# Side-chain choices for a minibinder against Chlamydia YbeY

This site asks a binder to reconcile different kinds of chemistry. Acidic side chains, histidines and exposed backbone groups need polar partners to replace the water they lose, while the leucines and aromatic rings among them offer nonpolar surface. The target is the endoribonuclease YbeY from Chlamydia trachomatis serovar L2b, and the binder is a 63-residue miniprotein.

Target sequence: MLILDRSSPQIFISNEQQDVSIDLQSAQRLVVLFLELQKVSTDQVYVYFLDDTALAQLHDEQFSDPSLTDTITLPIDKPGIASFPHVLGEAFVSPKAAMRFLEQYTEDQLYHEISRYVVHSLLHMLGYDDQTDEDKRIMQEQEDVSLSFLAEHQALLRPAV

Starting binder: MDPRFSDARMKALMKKLAAQLEFLLDNPDGEDAEEVFEVAIETARDIVEHYDRGGINEDLKAR

Predicted complex (target, then binder):
Amino acid sequence: MLILDRSSPQIFISNEQQDVSIDLQSAQRLVVLFLELQKVSTDQVYVYFLDDTALAQLHDEQFSDPSLTDTITLPIDKPGIASFPHVLGEAFVSPKAAMRFLEQYTEDQLYHEISRYVVHSLLHMLGYDDQTDEDKRIMQEQEDVSLSFLAEHQALLRPAV
Amino acid sequence: MDPRFSDARMKALMKKLAAQLEFLLDNPDGEDAEEVFEVAIETARDIVEHYDRGGINEDLKAR
Repeated sequence: MLILDRSSPQIFISNEQQDVSIDLQSAQRLVVLFLELQKVSTDQVYVYFLDDTALAQLHDEQFSDPSLTDTITLPIDKPGIASFPHVLGEAFVSPKAAMRFLEQYTEDQLYHEISRYVVHSLLHMLGYDDQTDEDKRIMQEQEDVSLSFLAEHQALLRPAV
Repeated sequence: MDPRFSDARMKALMKKLAAQLEFLLDNPDGEDAEEVFEVAIETARDIVEHYDRGGINEDLKAR
């Protein structure tokens, strides 16, 4: 079916927090280049930047656990399946969690860590997991490869202009 | 998150169905219209099936 042979995804970014400014175009570019690196074809990806209260509420609603988390990921359509639109998934990310994790940081370090959270969610959408020690090692390796590629191509997240 | 849909998967399926129906409205005589219509029916069935299973989303990941 020709409508399933697409060439350019739509990347929907919603910034719903005020702790860290984020250039929405840089977030869209990050996802596009990630998909190119991983050779994944999809029609849509959603990324939500949430404050801690909203993310903890989602965590409690979906996992019965109101504790803080840095990412929640909803994979929707597996890579390679026929679907229209093909929706890879939705990522829910807390930029504030990066500030807490780092405690002291340069601006570059902060945006690198927030970019890691987005990449982490995208890797879950591709089927990577992080429950066993070996899965964690593989996930971390893929995060590092992806972040290096993104940095080389000026595609890490950036503050809003 | 929209509180009307506290279930993230249900919201995602409804967005997908809306996009399929908008495509059909804009392209009613297109060569792919029958296939998109069939996929829209499948999406509607997935919505009902998800609701019937109590809305549990086993695929969610959290860190």

Nothing here has been assayed; all structures and effects on binding are a model's predictions. Each variant is made from the baseline, meaning the best design so far, and is compared with it.

## K15→R

K15, in the binder's first helix, hydrogen-bonds to target Y48 and forms a salt bridge with target E90. With arginine here, the variant ranks level with the baseline, and lysine stays.

R15 keeps the salt bridge but turns to target Y46, lying against it and hydrogen-bonding to it. Trading one tyrosine for another while conserving the charge appears to be an even exchange.

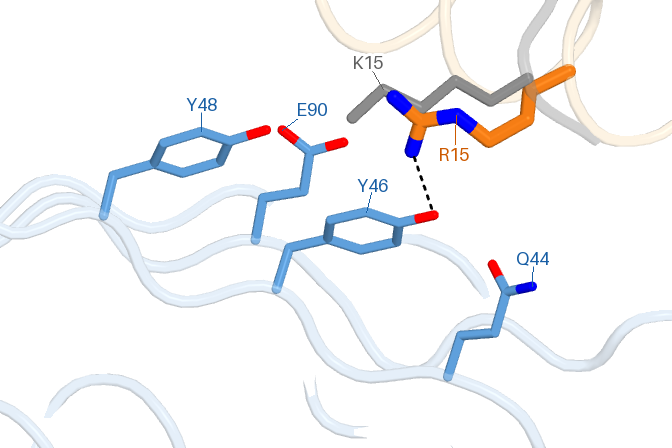
Binder K15→R, with the old side chain in gray, the new one in orange, and target Q44, Y46, Y48 and E90 in blue. Each close-up shows one of several predicted models, with close polar atoms joined by dashes; the text goes by what most predictions agree on, which may be fewer bonds.

## S6→D and R9→E

The backbone of binder loop residue S6 hydrogen-bonds to target Q62, and R9, in the first helix, bonds to the backbone of target P75. Making both acidic brings a predicted loss, and neither mutation is kept.

The model cannot place this variant reliably. Glutamate cannot donate the hydrogen bond that arginine does, which may matter, but the two mutations are not tested separately.

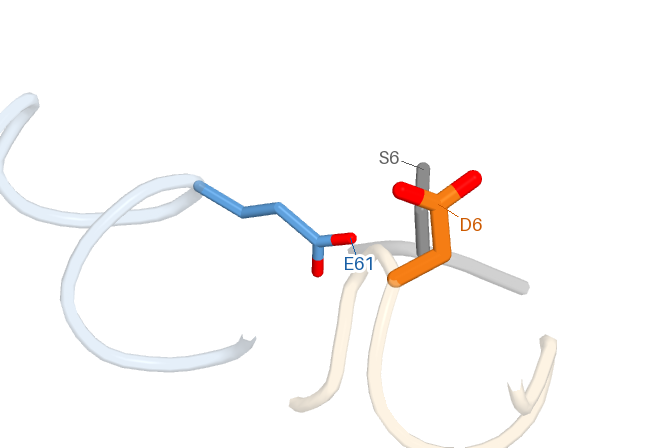
The binder's S6→D mutation, shown with target E61.

## K16→Y

From the first helix, binder K16 reaches a target loop, pairing with D77, hydrogen-bonding to S83 and resting against P85. The tyrosine variant scores below the baseline and is set aside.

No trustworthy bound structure emerges. A plausible cause is that a rigid, neutral ring cannot replace a flexible cation beside target D77.

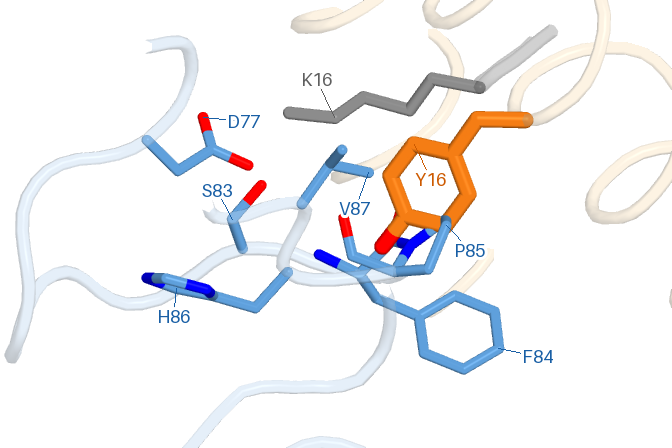
Binder K16→Y, overlaid on the earlier design's pose, with target D77, S83, F84, P85, H86 and V87.

## L60→F and K61→E

Binder loop residue L60 nestles against target Q62, F63 and L74. Its neighbor K61, in the binder's terminal strand, pairs backbone to backbone with target T73, touches target H124 and forms a salt bridge with target D129. The double mutant is predicted to bind more weakly, so the baseline stands.

Its binding geometry is uncertain. Glutamate could repel target D129, and phenylalanine could fit poorly in the leucine's space; either might account for the result.

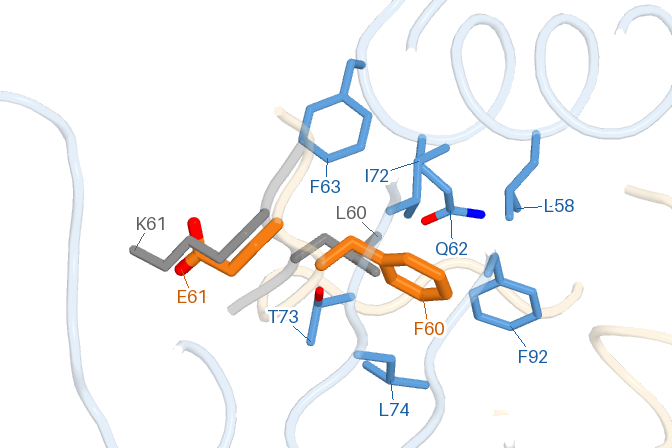
Binder L60→F and K61→E, with target L58, Q62, F63, I72, T73, L74 and F92.

## L60→K

Here binder L60 changes alone, putting lysine where leucine meets target Q62, F63 and L74. The variant ranks worse and is dropped.

Again there is no dependable pose to inspect. The likely difficulty is the cost of pulling a charged group out of water onto a largely nonpolar patch.

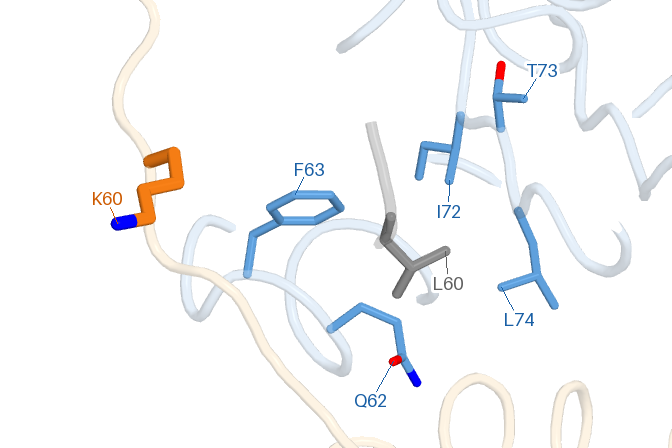
Binder L60→K, superimposed on the earlier design's pose, with target Q62, F63, I72, T73 and L74.

## A8→L

A8, in the binder's first helix, only grazes target Q62 and L74. Leucine produces a large predicted gain, and this variant becomes the baseline.

L8 reaches target L58, Q62 and F92. Further along the helix, binder K16 shifts its contact from target P85 to V87. The longer, branched side chain probably fills a hydrophobic space that alanine's methyl group leaves open, burying surface on both partners. As the only mutation, it can take the credit.

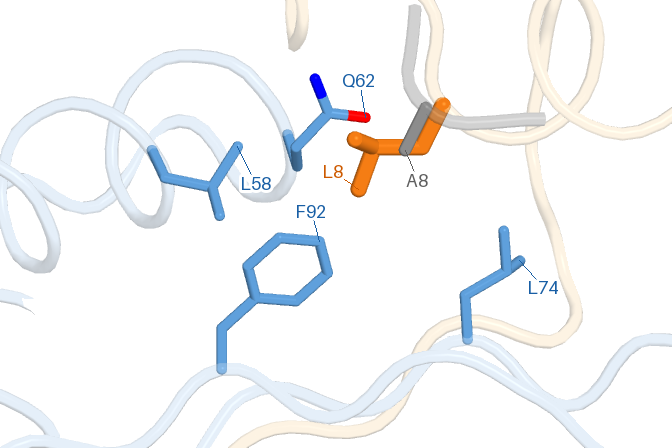
Binder A8→L among target L58, Q62, L74 and F92.

## S6→H and L60→Q

In this baseline, binder S6 just brushes target E61 and Q62, while binder L60 still sits against target Q62, F63 and L74. The pair of mutations comes out behind in the prediction and is not carried forward.

H6 gains a hydrogen bond to target E61. Q60 leaves the leucine's patch, touching target H124 and bonding through its backbone to target T71 and H120. This suggests a displaced tail whose new polar contacts do not repay the lost nonpolar ones, though H6 may also contribute.

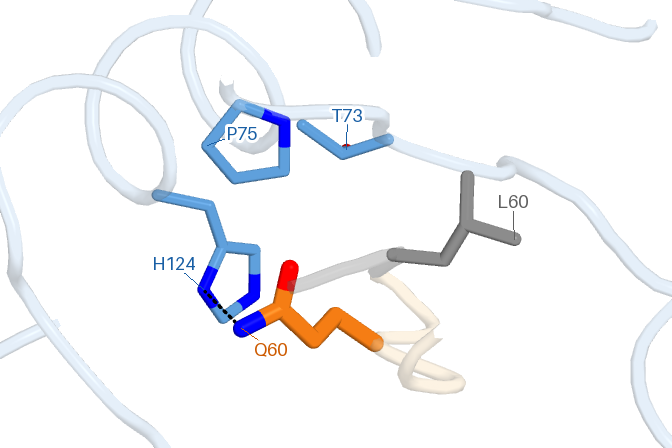
Binder L60→Q, with the old binder laid onto the new pose, near target T73, P75 and H124.

## K15→R and A19→Q

Both positions lie in the binder's first helix, where K15 now leans on target Y46 and A19 on target P85. Together the mutations score above the baseline, and both are adopted.

R15 adds a hydrogen bond to target Y46 and a salt bridge with target E90. Q19 retains the P85 contact and hydrogen-bonds to target Q44, while binder E35 loses touch with target L2. The longer polar side chains seem to suit the polar groups on the target's strands. Arginine alone makes no difference in the starting design, which hints at a role for Q19, but the background has changed and the credit remains shared.

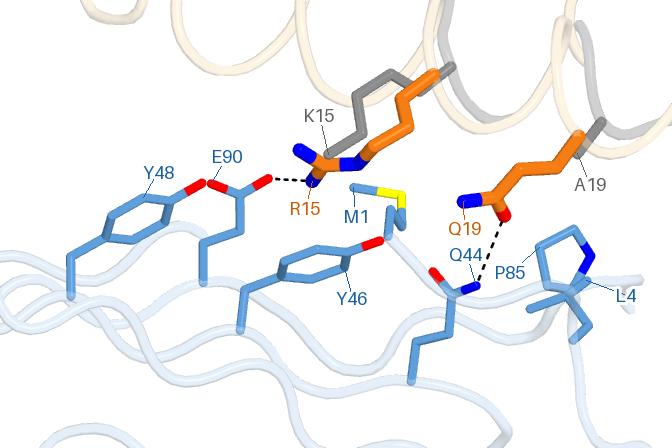
Binder K15→R and A19→Q, with target residues including Q44, Y46, Y48, P85 and E90.

## V39→L and D59→E

Binder V39, in the second helix, has only marginal contact with target F84, as does binder loop residue D59 with target T73 and P75. The prediction is essentially unchanged, and so is the baseline.

L39 settles against target S83 and F84, while E59 stays peripheral. Binder R9 loses contact with target L74, and binder K16 moves from target V87 back to P85. Any benefit from leucine may be too small to register, or offset by the other changes.

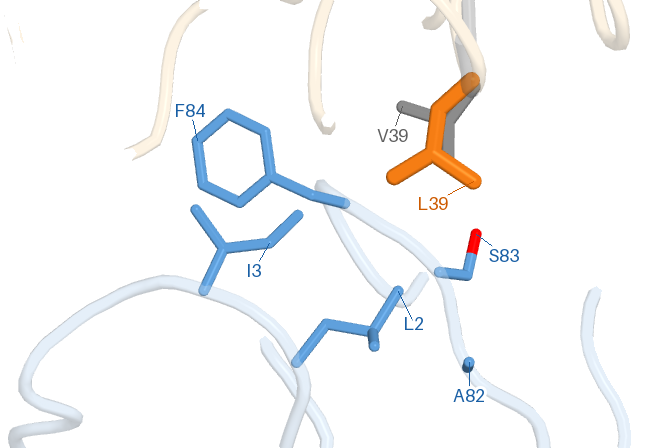
Binder V39→L, shown with target L2, I3, A82, S83 and F84.

## L60→Y

Tyrosine replaces the binder leucine that contacts target Q62, F63 and L74. The result is a predicted loss, and leucine is retained.

Of those partners, Y60 keeps only F63. Binder R63 also loses its hydrogen bond to target H120, although it gains contact with target Y117. The long, flat ring apparently cannot sit where leucine does and disturbs the neighboring strand.

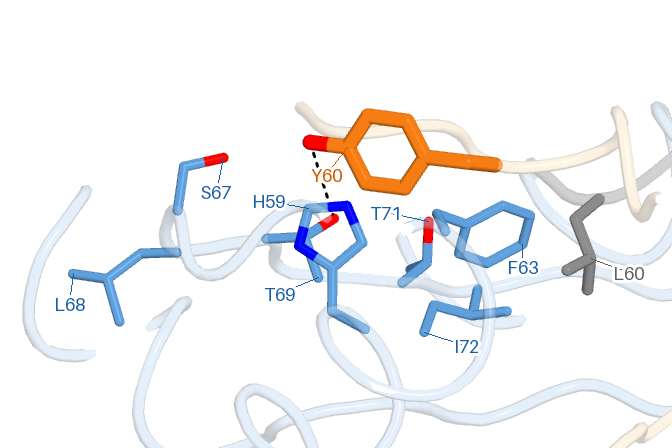
Binder L60→Y, with the old binder superimposed on the new pose, amid target residues including H59, F63, T69, T71 and I72.

## D7→S and V39→F

Binder loop residue D7 has no consistent partner on the target, and binder V39 scarcely reaches target F84. This variant is predicted to bind more tightly, and both mutations enter the baseline.

F39 spreads across target A82, S83 and F84. S7 only skims target Q62, but the backbones of binder S6 and L8 now hydrogen-bond to that glutamine, and binder R15 bonds to target Y48. Binder M1, R4 and R9 lose contacts with target E61, E16 and L74, respectively. Broader coverage by the ring, a better seated start to the first helix, or both could explain the gain.

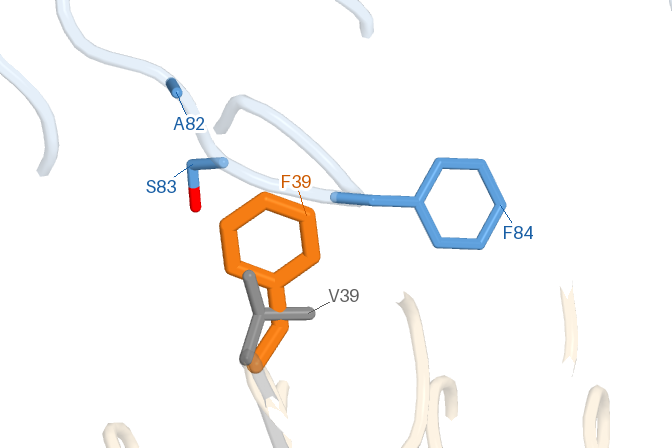
Binder V39→F beside target A82, S83 and F84.

## R63→E

The binder's last residue, R63, forms salt bridges with target D70 and E143, hydrogen-bonds to target H120, and uses its backbone to bond to target T69 and T71. Reversing its charge leaves the ranking about the same, and arginine remains.

E63 preserves those backbone bonds and hydrogen-bonds to target H120 and H124, despite lying near the like charge of target D130. Backbone pairing may matter more here than charge, or the histidine contacts may compensate for the lost salt bridges.

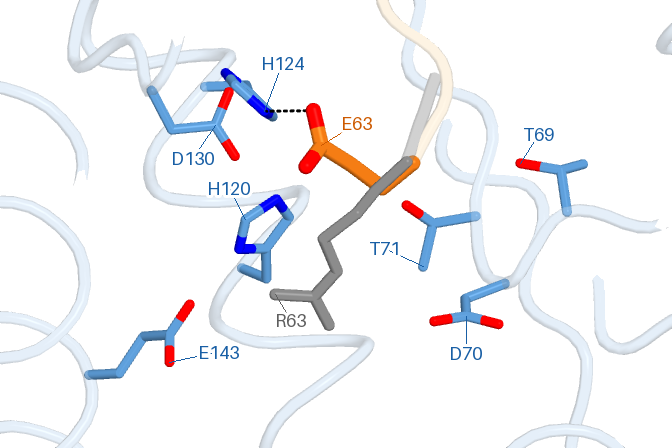
Binder R63→E, with target T69, D70, T71, H120, H124, D130 and E143.

## Q20→F

Q20, in the binder's first helix, hydrogen-bonds to the backbone of target F84 and touches target P85. Phenylalanine scores far below the baseline and is discarded.

F20 lies against both residues but cannot make the hydrogen bond. Binder R15 and Q19 also lose their bonds to target Y48 and Y46, respectively. New contacts elsewhere, including binder F23 with target I3, do not make up the difference. The glutamine probably satisfies a backbone polar group while holding the helix in register.

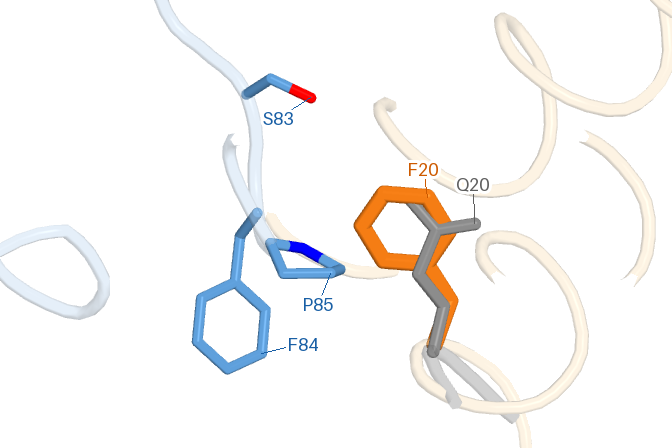
Binder Q20→F next to target S83, F84 and P85.

## S6→A and K61→N

Binder S6 bonds through its backbone to target Q62, while binder K61 engages target T73, H124 and D129. With alanine and asparagine, the design ranks worse, so neither is kept.

The backbone bonds and the H124 contact survive, and binder R9 gains contacts with target L74 and P75. What disappears is the salt bridge to target D129. The missing positive charge is therefore the likelier cause, although an effect of alanine on the loop cannot be excluded.

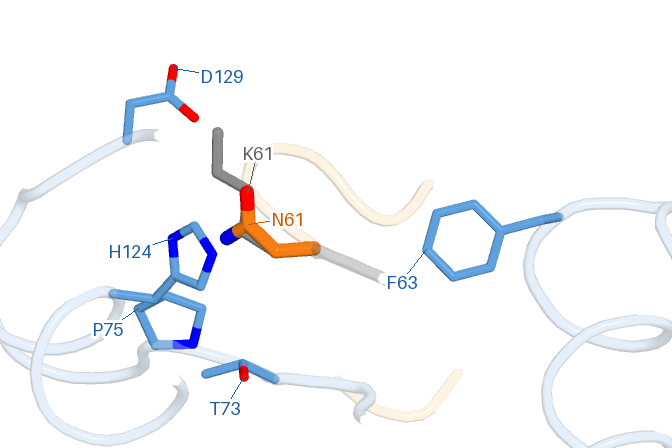
Binder K61→N, with target F63, T73, P75, H124 and D129.

## L60→I

Binder L60 now contacts target Q62, F63, I72 and L74. Its isomer isoleucine scores on a par with it, and the baseline keeps leucine.

I60 holds the same partners except L74. An aliphatic side chain of this size seems to be enough, with some freedom in where it branches.

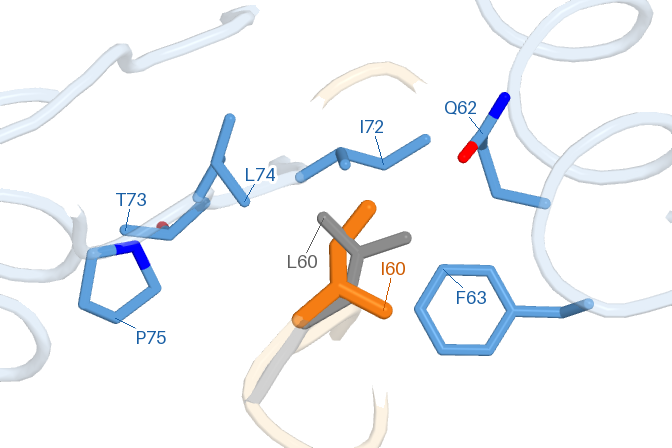
Binder L60→I among target Q62, F63, I72, T73, L74 and P75.

## N57→D

N57, in the loop before the binder's terminal strand, hydrogen-bonds to target Q62. Aspartate comes out ahead in the prediction and joins the baseline.

D57 gives up that bond and only brushes target L74, so its own contacts do not explain the gain. Binder R9, however, now touches target L74 and bonds to the backbone of target P75. The aspartate may act indirectly, perhaps by helping to position that arginine.

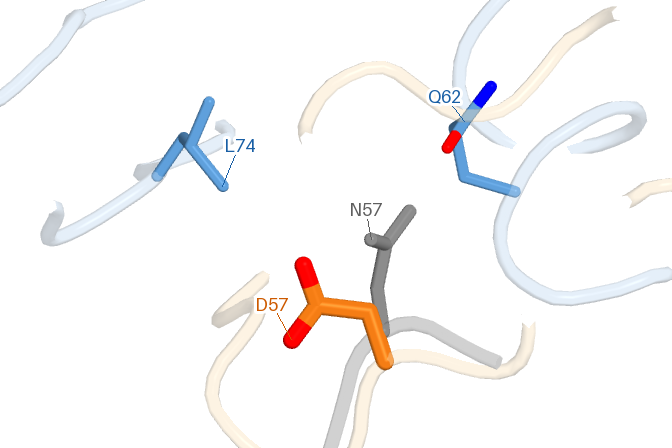
Binder N57→D, shown with target Q62 and L74.

## Q19→F and F39→N

Binder Q19 hydrogen-bonds to target Q44 and Y46, and binder F39 covers target A82, S83 and F84. Making the first aromatic and the second polar yields neither a predicted gain nor a loss, and the baseline holds.

F19 exchanges its hydrogen bonds for nonpolar contact with target L2, L4 and P85. N39 still touches target S83 and F84 and bonds to the latter's backbone. Binder D26 and N27 also bond to the backbone of target L2. These interactions may balance those lost, but the separate effect of each mutation is unknown.

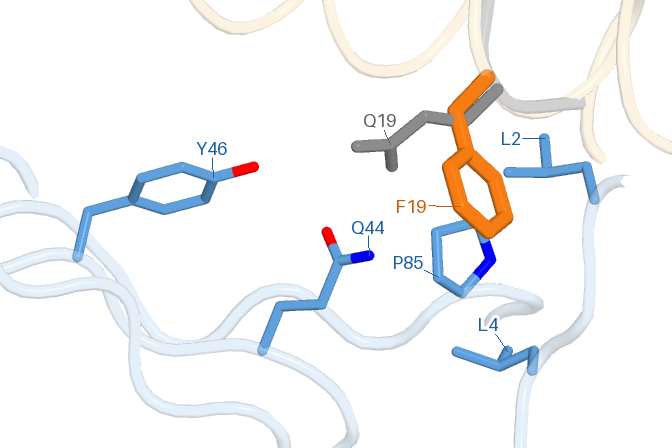
Binder Q19→F, with target L2, L4, Q44, Y46 and P85.

## The resulting design and what YbeY favors

The best design overall carries D7→S, A8→L, K15→R, A19→Q, V39→F and N57→D. It ranks far better than the start, and its interface is predicted with confidence.

Final binder: MDPRFSSLRMKALMRKLAQQLEFLLDNPDGEDAEEVFEFAIETARDIVEHYDRGGIDEDLKAR

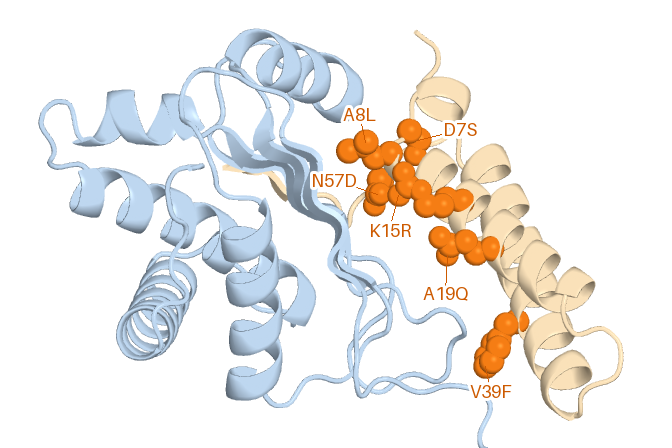
The final complex, with the target in pale blue, the binder in pale orange, and side chains that differ from the start as orange spheres.

The predictions favor a first helix that combines a hydrophobic anchor with specific polar contacts. Leucine at binder position 8, against target L58, Q62 and F92, gives the clearest gain. Binder position 16 favors lysine beside target D77, and position 20 favors glutamine bonded to the backbone of target F84. Binder R9, which bonds to the backbone of target P75, also looks worth keeping.

Binder R15 and Q19 are favored as a pair, facing target Q44, Y46 and E90. So are binder S7 and F39, with the ring covering target A82 to F84, although F19 combined with N39 serves about as well. Aspartate is preferred to asparagine at binder position 57, for reasons that remain unclear.

In the binder's tail, the predictions favor leucine or isoleucine at position 60, probably a positive charge at 61 for target D129, and a backbone that pairs with target T71 and T73. Position 63 accepts either arginine or glutamate.

The choices to avoid in the binder, by these predictions, are phenylalanine at 20 above all, tyrosine at 16, and lysine or tyrosine at 60. Phenylalanine or glutamine at 60, loss of the lysine at 61, replacement of S6 and glutamate at 9 also warrant caution, though each is seen only alongside another mutation.